Shaping a minibinder against a C2 domain from Mortierellaceae

A tryptophan, with its broad indole ring, marks the site on this target, a C2 domain-containing protein from Mortierellaceae. The binder is a 69-residue miniprotein. All structures and effects on binding described here come from computer prediction, not laboratory measurement.

Target sequence: MRKVEVNVVKVRNLKRQHAFRGSNDPYVRIAPDRGLIHHWQKTNTIKDAGAEAEFDKQMTFEVKPDGNLLLEVKDSDLIHDDEIGRTKIPMSDVFETGAVECWYQIGEGSKYSGEVYLQMRAL

Starting binder: ERIPTTLGETADLRIELVRERGELYVEVFRRNPHVPADSEDAGRLARARVRDPSKIPALAERLAAQLAQ

Co-folded model of the target and the binder:
Amino acid sequence: MRKVEVNVVKVRNLKRQHAFRGSNDPYVRIAPDRGLIHHWQKTNTIKDAGAEAEFDKQMTFEVKPDGNLLLEVKDSDLIHDDEIGRTKIPMSDVFETGAVECWYQIGEGSKYSGEVYLQMRAL
Amino acid sequence: ERIPTTLGETADLRIELVRERGELYVEVFRRNPHVPADSEDAGRLARARVRDPSKIPALAERLAAQLAQ
Repeated sequence: MRKVEVNVVKVRNLKRQHAFRGSNDPYVRIAPDRGLIHHWQKTNTIKDAGAEAEFDKQMTFEVKPDGNLLLEVKDSDLIHDDEIGRTKIPMSDVFETGAVECWYQIGEGSKYSGEVYLQMRAL
Repeated sequence: ERIPTTLGETADLRIELVRERGELYVEVFRRNPHVPADSEDAGRLARARVRDPSKIPALAERLAAQLAQ
């Protein structure tokens, strides 16, 4: 296991979840991909965001050097949250190089639904 | 200071090797130059630090592949 620091910087081009409601209230949650139980850490929620939002939230995880982080962008609601999109973030380049920042595409299955910008540093 | 050197291009991407503050990075930009080149976030899609210069070509290919999807 190795430690990684992740800064969740911002999202863009988020798909609107419902044509009949207001804008998304997005947040990002991340967990190490460890099988059935996931320990999510999440950003604050940005109320009434359009297709983009900035978070600048730092998180720390322990992951296997060749492991992944699970990432989901969700639309917050009082009753239940809807998923805007998800992806897996590979850790191998982060641990090999020491620092990676990149736009990552998110989606619902094969449907593109936006992007998230992460800055990651091996600890 | 920031010292860029072009590593290569695809249809949509420009890839640079950048030395900055004693560190070496591979950076990937959108090839469309309509965004001002002097903005640090203008068009930059990815950045990875380089620890082993012999791995630069493979790292550049992986970053470009990540972004082309």

In the starting model, the binder's fourth strand pairs with the target strand running from Ala99 to Trp103, while the binder's helix lies against target Asp93, Glu96 and Thr97. Each step mutates the current lead, meaning the best binder so far, and is compared with it.

Problem. What follows from mutating leucine 45 to methionine, arginine 49 to glycine and arginine 51 to glutamate?

Solution. The variant ranks far lower, with no reliable docking. Binder Leu45 and Arg49 pair through their backbones with target Trp103 and Ala99, and loop residue Arg51 rests on target Thr97. A flexible glycine may loosen the pairing, though the mutations cannot be judged separately.

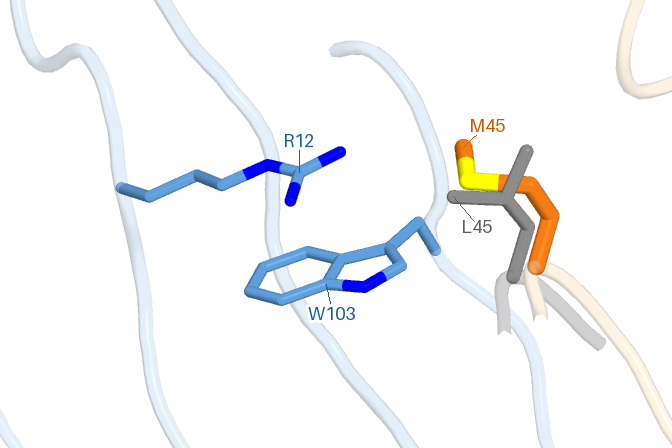
Leucine 45 to methionine near target Arg12 and Trp103, with the old side chain gray, the new one orange and target residues blue. In every panel, a dashed line is a polar contact in that particular model; only those that persist from model to model count as bonds in the text.

Problem. How does the binder fare with arginine 47 to glycine, alanine 48 to asparagine and leucine 67 to glycine?

Solution. Predicted affinity falls sharply, and the placement becomes uncertain. Binder Arg47 pairs with and lies against target Glu101, Ala48 grazes target Val100, and helix residue Leu67 covers target Cys102 and Trp103. The glycines remove packing side chains and could destabilize both strand and helix.

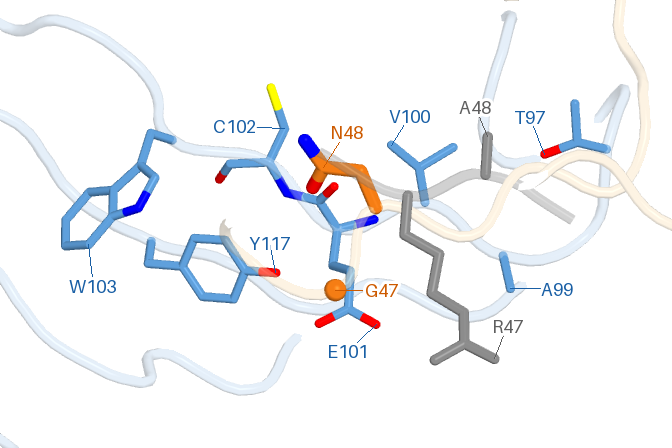
Alanine 48 to asparagine and arginine 47 to glycine, overlaid on the earlier pose near target Thr97, Val100 and Glu101.

Problem. What is the effect of arginine 44 to glutamate, alanine 46 to leucine and lysine 55 to tyrosine?

Solution. The set is predicted to be strongly deleterious, leaving no trustworthy complex. Binder Arg44 and Lys55 form salt bridges with target Glu101 and Glu96, and Ala46 touches target Cys102. Losing positive charge opposite these glutamates is a plausible cause.

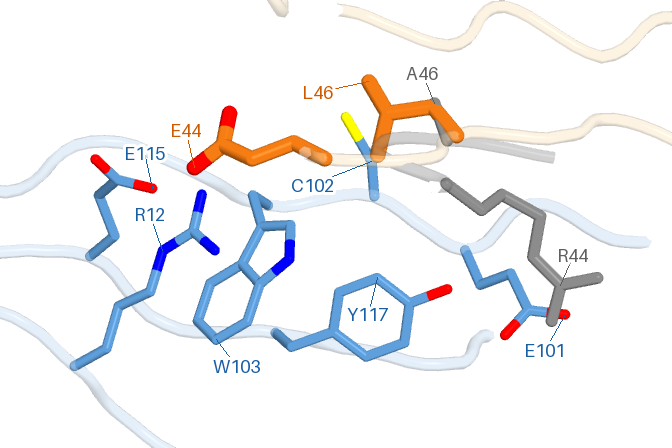
Arginine 44 to glutamate and alanine 46 to leucine, overlaid on the earlier pose near target Glu101 and Cys102.

Problem. Where does a variant with alanine 48 to valine, lysine 55 to tyrosine and arginine 62 to tyrosine rank?

Solution. It ranks far lower and has no dependable pose. On the binder's helix, Lys55 and Arg62 both bridge to target Glu96, and Arg62 also to target Asp93. Neutral tyrosines cannot replace those ion pairs, and valine may add crowding on the strand.

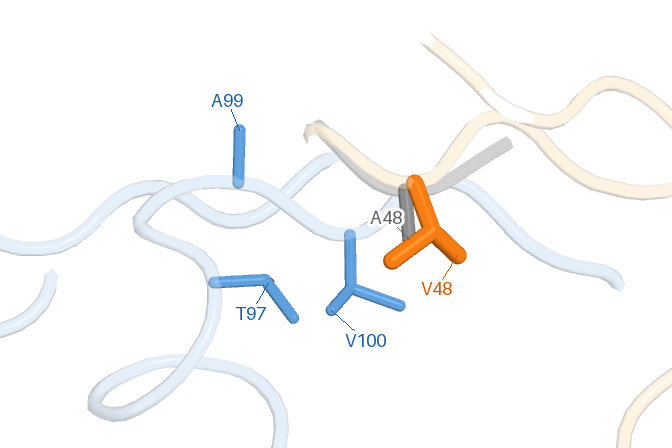
Alanine 48 to valine near target Thr97, Ala99 and Val100.

Problem. What happens with arginine 47 to glutamate, alanine 48 to leucine and glutamine 66 to proline?

Solution. This is a much poorer predicted binder, with no settled position on the target. Binder Glu47 would face the like charge of target Glu101, Leu48 needs more room than alanine, and proline could disrupt the helix where Gln66 meets target Tyr104. Any of these might be responsible. The starting design is still the current lead.

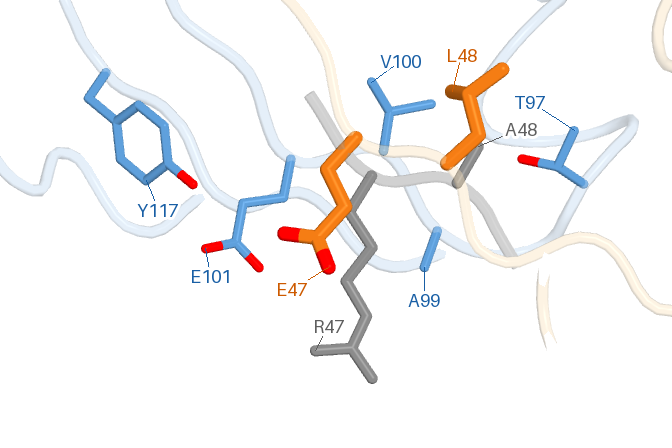
Arginine 47 to glutamate and alanine 48 to leucine near target Thr97, Val100 and Glu101.

Problem. What comes of proline 4 to alanine, leucine 45 to phenylalanine and alanine 46 to methionine?

Solution. Predicted affinity rises greatly, and the variant becomes the current lead. Binder Phe45 keeps the backbone pairing with target Trp103, but packs on target Tyr117 where leucine lay against the tryptophan. Met46 meets target Cys102 with a longer side chain than alanine's. Binder position 4 has no lasting contact before or after. Fuller hydrophobic packing on both faces of the strand may explain the gain, though no mutation is isolated.

Elsewhere, binder Asn32, His34 and Asp41 now reach target Glu115, Tyr112 and Arg12, respectively. Binder Arg30 no longer sits near the like-charged target Arg12, while the contacts of binder Arg44 with Glu101 and binder Gln66 with Tyr104 lapse.

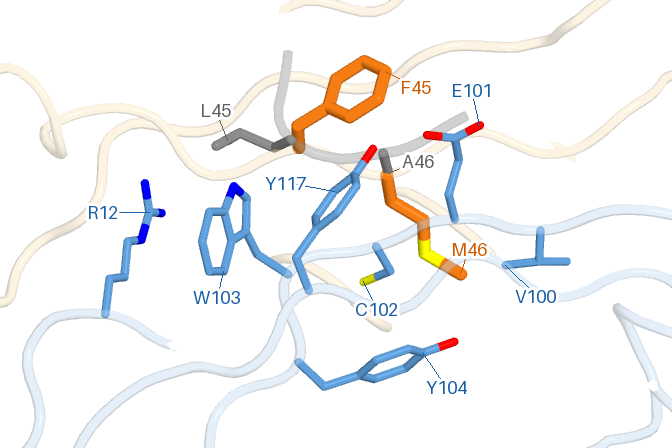
Leucine 45 to phenylalanine and alanine 46 to methionine near target Cys102, Trp103 and Tyr117.

Problem. How do glycine 43 to glutamate, methionine 46 to phenylalanine and arginine 51 to leucine affect the ranking?

Solution. Together they are predicted to be neutral and are not kept. Binder Glu43 retains glycine's backbone hydrogen bond to target Arg12. Phe46 covers target Val100 as well as Cys102, while Leu51 still touches target Thr97 but loses arginine's hydrogen bond to its backbone. A gain and a loss may cancel.

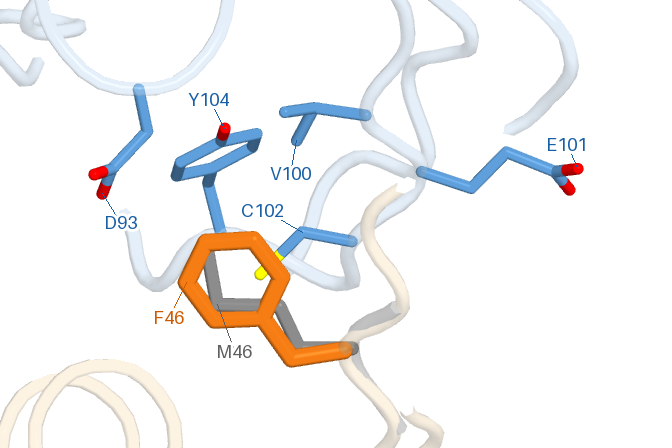
Methionine 46 to phenylalanine near target Val100, Cys102 and Tyr104.

Problem. What about methionine 46 to valine with arginine 51 to tyrosine?

Solution. The variant is expected to be a much weaker binder and cannot be placed reliably. Short, branched valine may fill the space by target Cys102 less well than methionine or phenylalanine, or tyrosine may fit poorly against target Thr97.

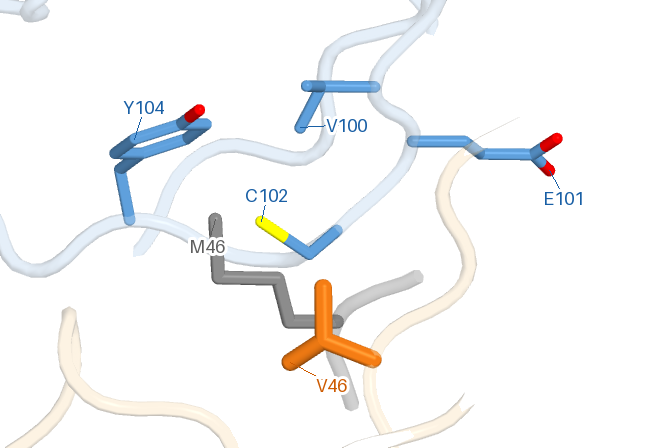
Methionine 46 to valine near target Val100 and Cys102.

Problem. How does the binder respond to glycine 43 to phenylalanine and arginine 51 to glutamine?

Solution. It ranks higher and takes over as the current lead. Binder Phe43 preserves the backbone bond to target Arg12, Gln51 both packs on and hydrogen-bonds to target Thr97 as arginine did, and Arg44 now lies against target Trp103. Such similar contacts leave the gain largely unexplained, although replacing glycine might steady the strand.

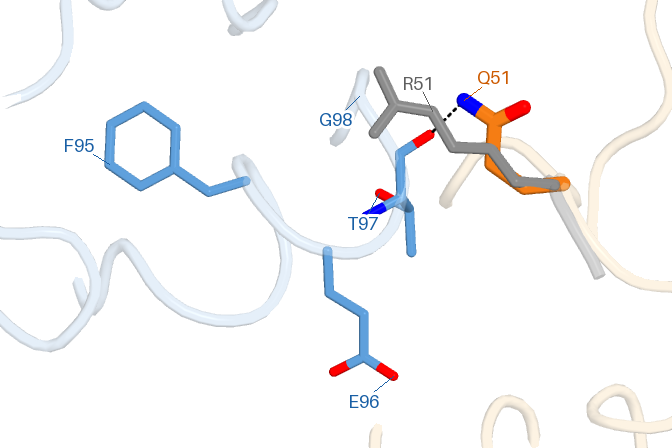
Arginine 51 to glutamine near target Glu96, Thr97 and Gly98.

Problem. What do phenylalanine 43 to tyrosine and glutamine 66 to asparagine do?

Solution. Predicted affinity holds about level, so the current lead stays. Binder Tyr43 makes the same backbone bond to target Arg12. On the helix, Asn66 trades glutamine's glancing contact with target Pro90 and Tyr104 for a hydrogen bond to Asp93, and binder Arg44 reaches target Q105's side of the site. Added contacts need not improve a ranking.

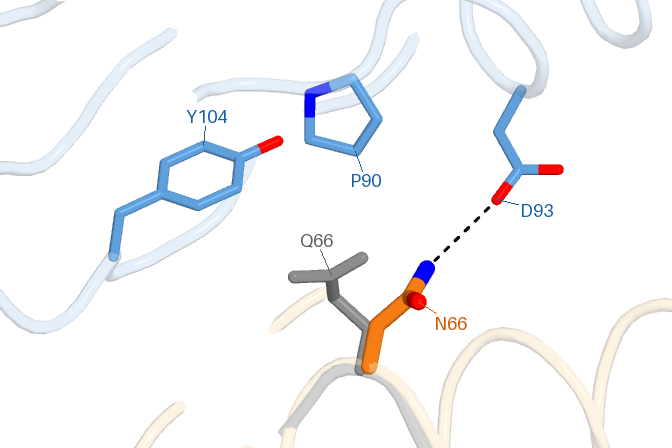
Glutamine 66 to asparagine near target Pro90, Asp93 and Tyr104.

Problem. Where do phenylalanine 43 to methionine and glutamine 69 to leucine leave the design?

Solution. It ranks about the same, and neither mutation is retained. Binder Met43 again bonds to target Arg12 through its backbone, which may explain why varied side chains serve here. Terminal Leu69 only brushes target Gln105, as glutamine did, and binder Arg44 slips off target Trp103.

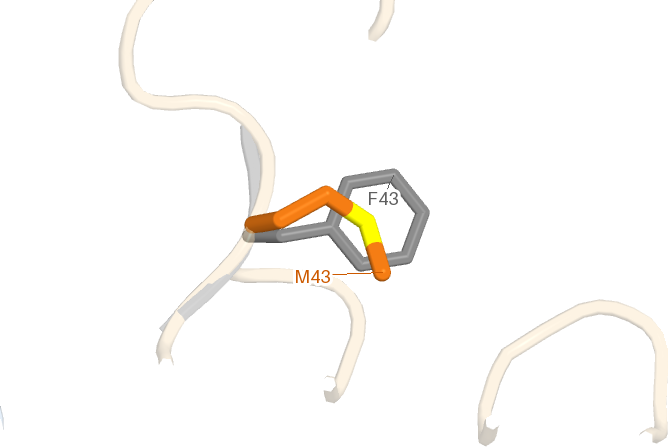
Phenylalanine 43 to methionine, with no target residue near enough to draw.

Problem. What results from glycine 8 to phenylalanine, histidine 34 to leucine and aspartate 41 to tyrosine?

Solution. This is a better predicted binder and the new current lead. In the binder's loop, Tyr41 gives up aspartate's salt bridge with target Arg12 but still packs on Arg12 and Asn13, and now also touches and hydrogen-bonds to target Glu52. Tyrosine offers both a broad surface and a polar tip, which seems to suit this patch.

Binder Leu34 replaces histidine against target Tyr112, joined by Val35, and Asn32 gains a hydrogen bond to target Gln105. Binder Glu40 comes near the like charge of target Glu52, and Phe8 makes no steady contact. The credit belongs to the mutations as a set.

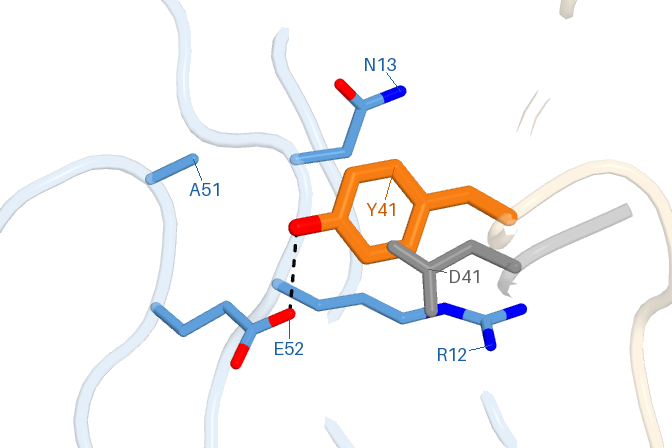
Aspartate 41 to tyrosine near target Arg12, Asn13 and Glu52.

Problem. What is the outcome of arginine 44 to asparagine with alanine 48 to valine?

Solution. Predicted affinity falls steeply. Binder Arg44 hydrogen-bonds to the backbone of target Trp103 and lies against Trp103, Gln105 and Glu115, which the shorter asparagine scarcely reaches. Binder Val48 adds target Val100 to alanine's contact with Thr97. Lost reach is a likely cause, but every variant enlarging position 48 has ranked lower, so crowding may contribute.

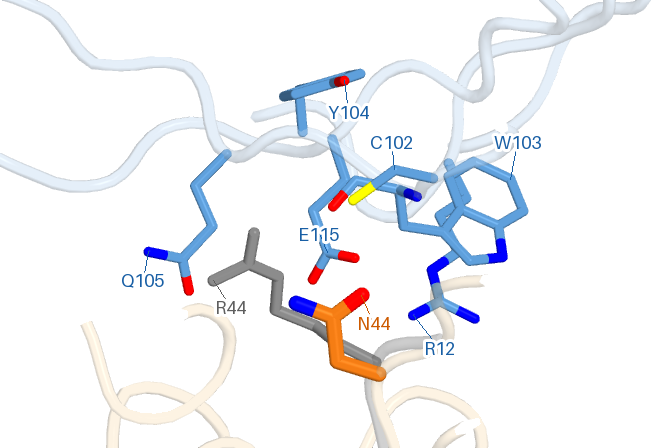
Arginine 44 to asparagine near target Trp103, Gln105 and Glu115.

Problem. How do phenylalanine 43 to tyrosine and arginine 47 to glutamate play out?

Solution. The variant ranks far lower and docks differently. Binder Arg47 pairs backbones and forms a salt bridge with target Glu101, whereas Glu47 turns to target Arg12 and Trp103. Binder Tyr43 shifts from target Arg12 to Gln105. Since that tyrosine was tolerated earlier, the charge reversal is the likelier cause.

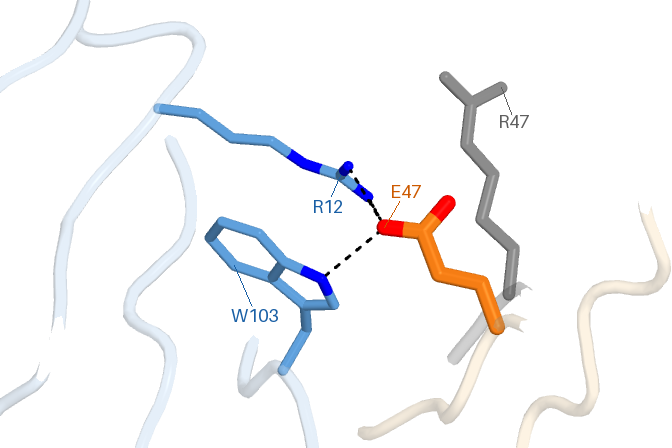
Arginine 47 to glutamate near target Arg12 and Trp103, with the old binder overlaid on the new pose.

Problem. What follows from valine 35 to alanine and glutamate 40 to glutamine?

Solution. The pair is predicted to be strongly deleterious, and the docking becomes unreliable. Alanine offers less surface than binder Val35 to target Tyr112, while binder Gln40 should ease repulsion with target Glu52. Lost packing may matter more, but these contacts hardly account for so large a fall.

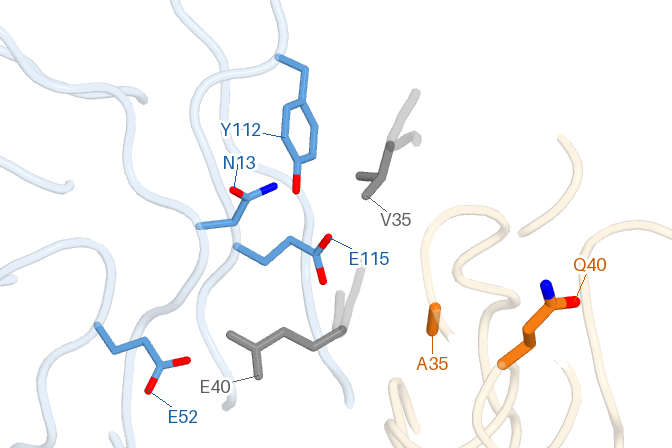
Valine 35 to alanine and glutamate 40 to glutamine, overlaid on the earlier pose near target Glu52 and Tyr112.

Problem. What happens with valine 35 to histidine and methionine 46 to arginine?

Solution. A much weaker binder is expected, with no convincing pose. Binder Val35 and Met46 present nonpolar surfaces to target Tyr112 and Cys102. Histidine is more polar and arginine would bring charge into a hydrophobic contact, so either could be costly.

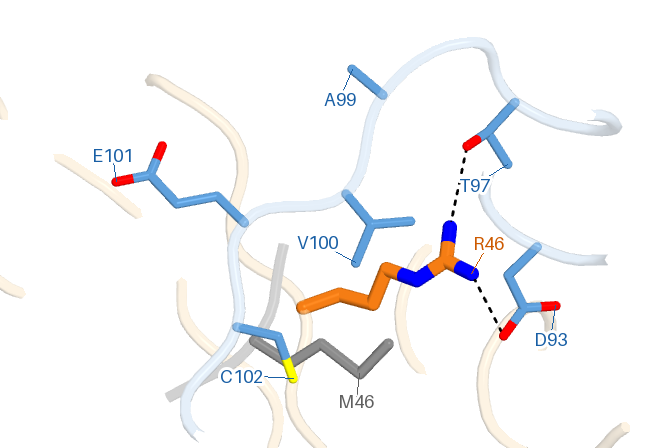
Methionine 46 to arginine near target Val100, Glu101 and Cys102.

The best design overall is the one that introduced Tyr41. It ranks far higher than the start and has a confidently predicted interface. It carries Ala4, Phe45 and Met46, then Phe43 and Gln51, then Phe8, Leu34 and Tyr41.

Final binder: ERIATTLFETADLRIELVRERGELYVEVFRRNPLVPADSEYAFRFMRARVQDPSKIPALAERLAAQLAQ

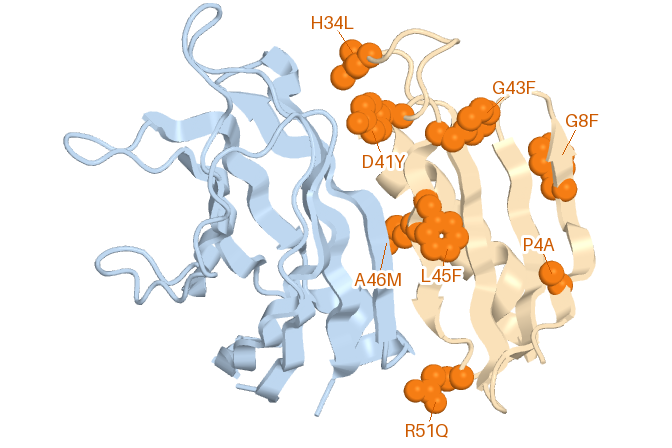
The whole final complex, with the target pale blue, the binder pale orange and side chains that differ from the start as orange spheres.

The predictions favor a binder strand whose positions 45, 47 and 49 pair with target Trp103, Glu101 and Ala99. Along it, they favor phenylalanine at 45 against target Tyr117, methionine or perhaps phenylalanine at 46 over Cys102, long arginines at 44 and 47, and a small alanine at 48. Binder position 43 bonds through its backbone and accepts varied side chains.

Around the strand, the favored binder has nonpolar residues at 34 and 35 against target Tyr112, tyrosine at 41 by Arg12 and Glu52, glutamine at 51 by Thr97, and arginine at 62 facing Asp93 and Glu96. Because the mutations came in groups, individual preferences remain inferences. The predictions argue against glycine at binder positions 47 and 49, bulk at 48, valine or arginine at 46, loss of the helix's positive charges, and an acidic side chain opposite target Glu101.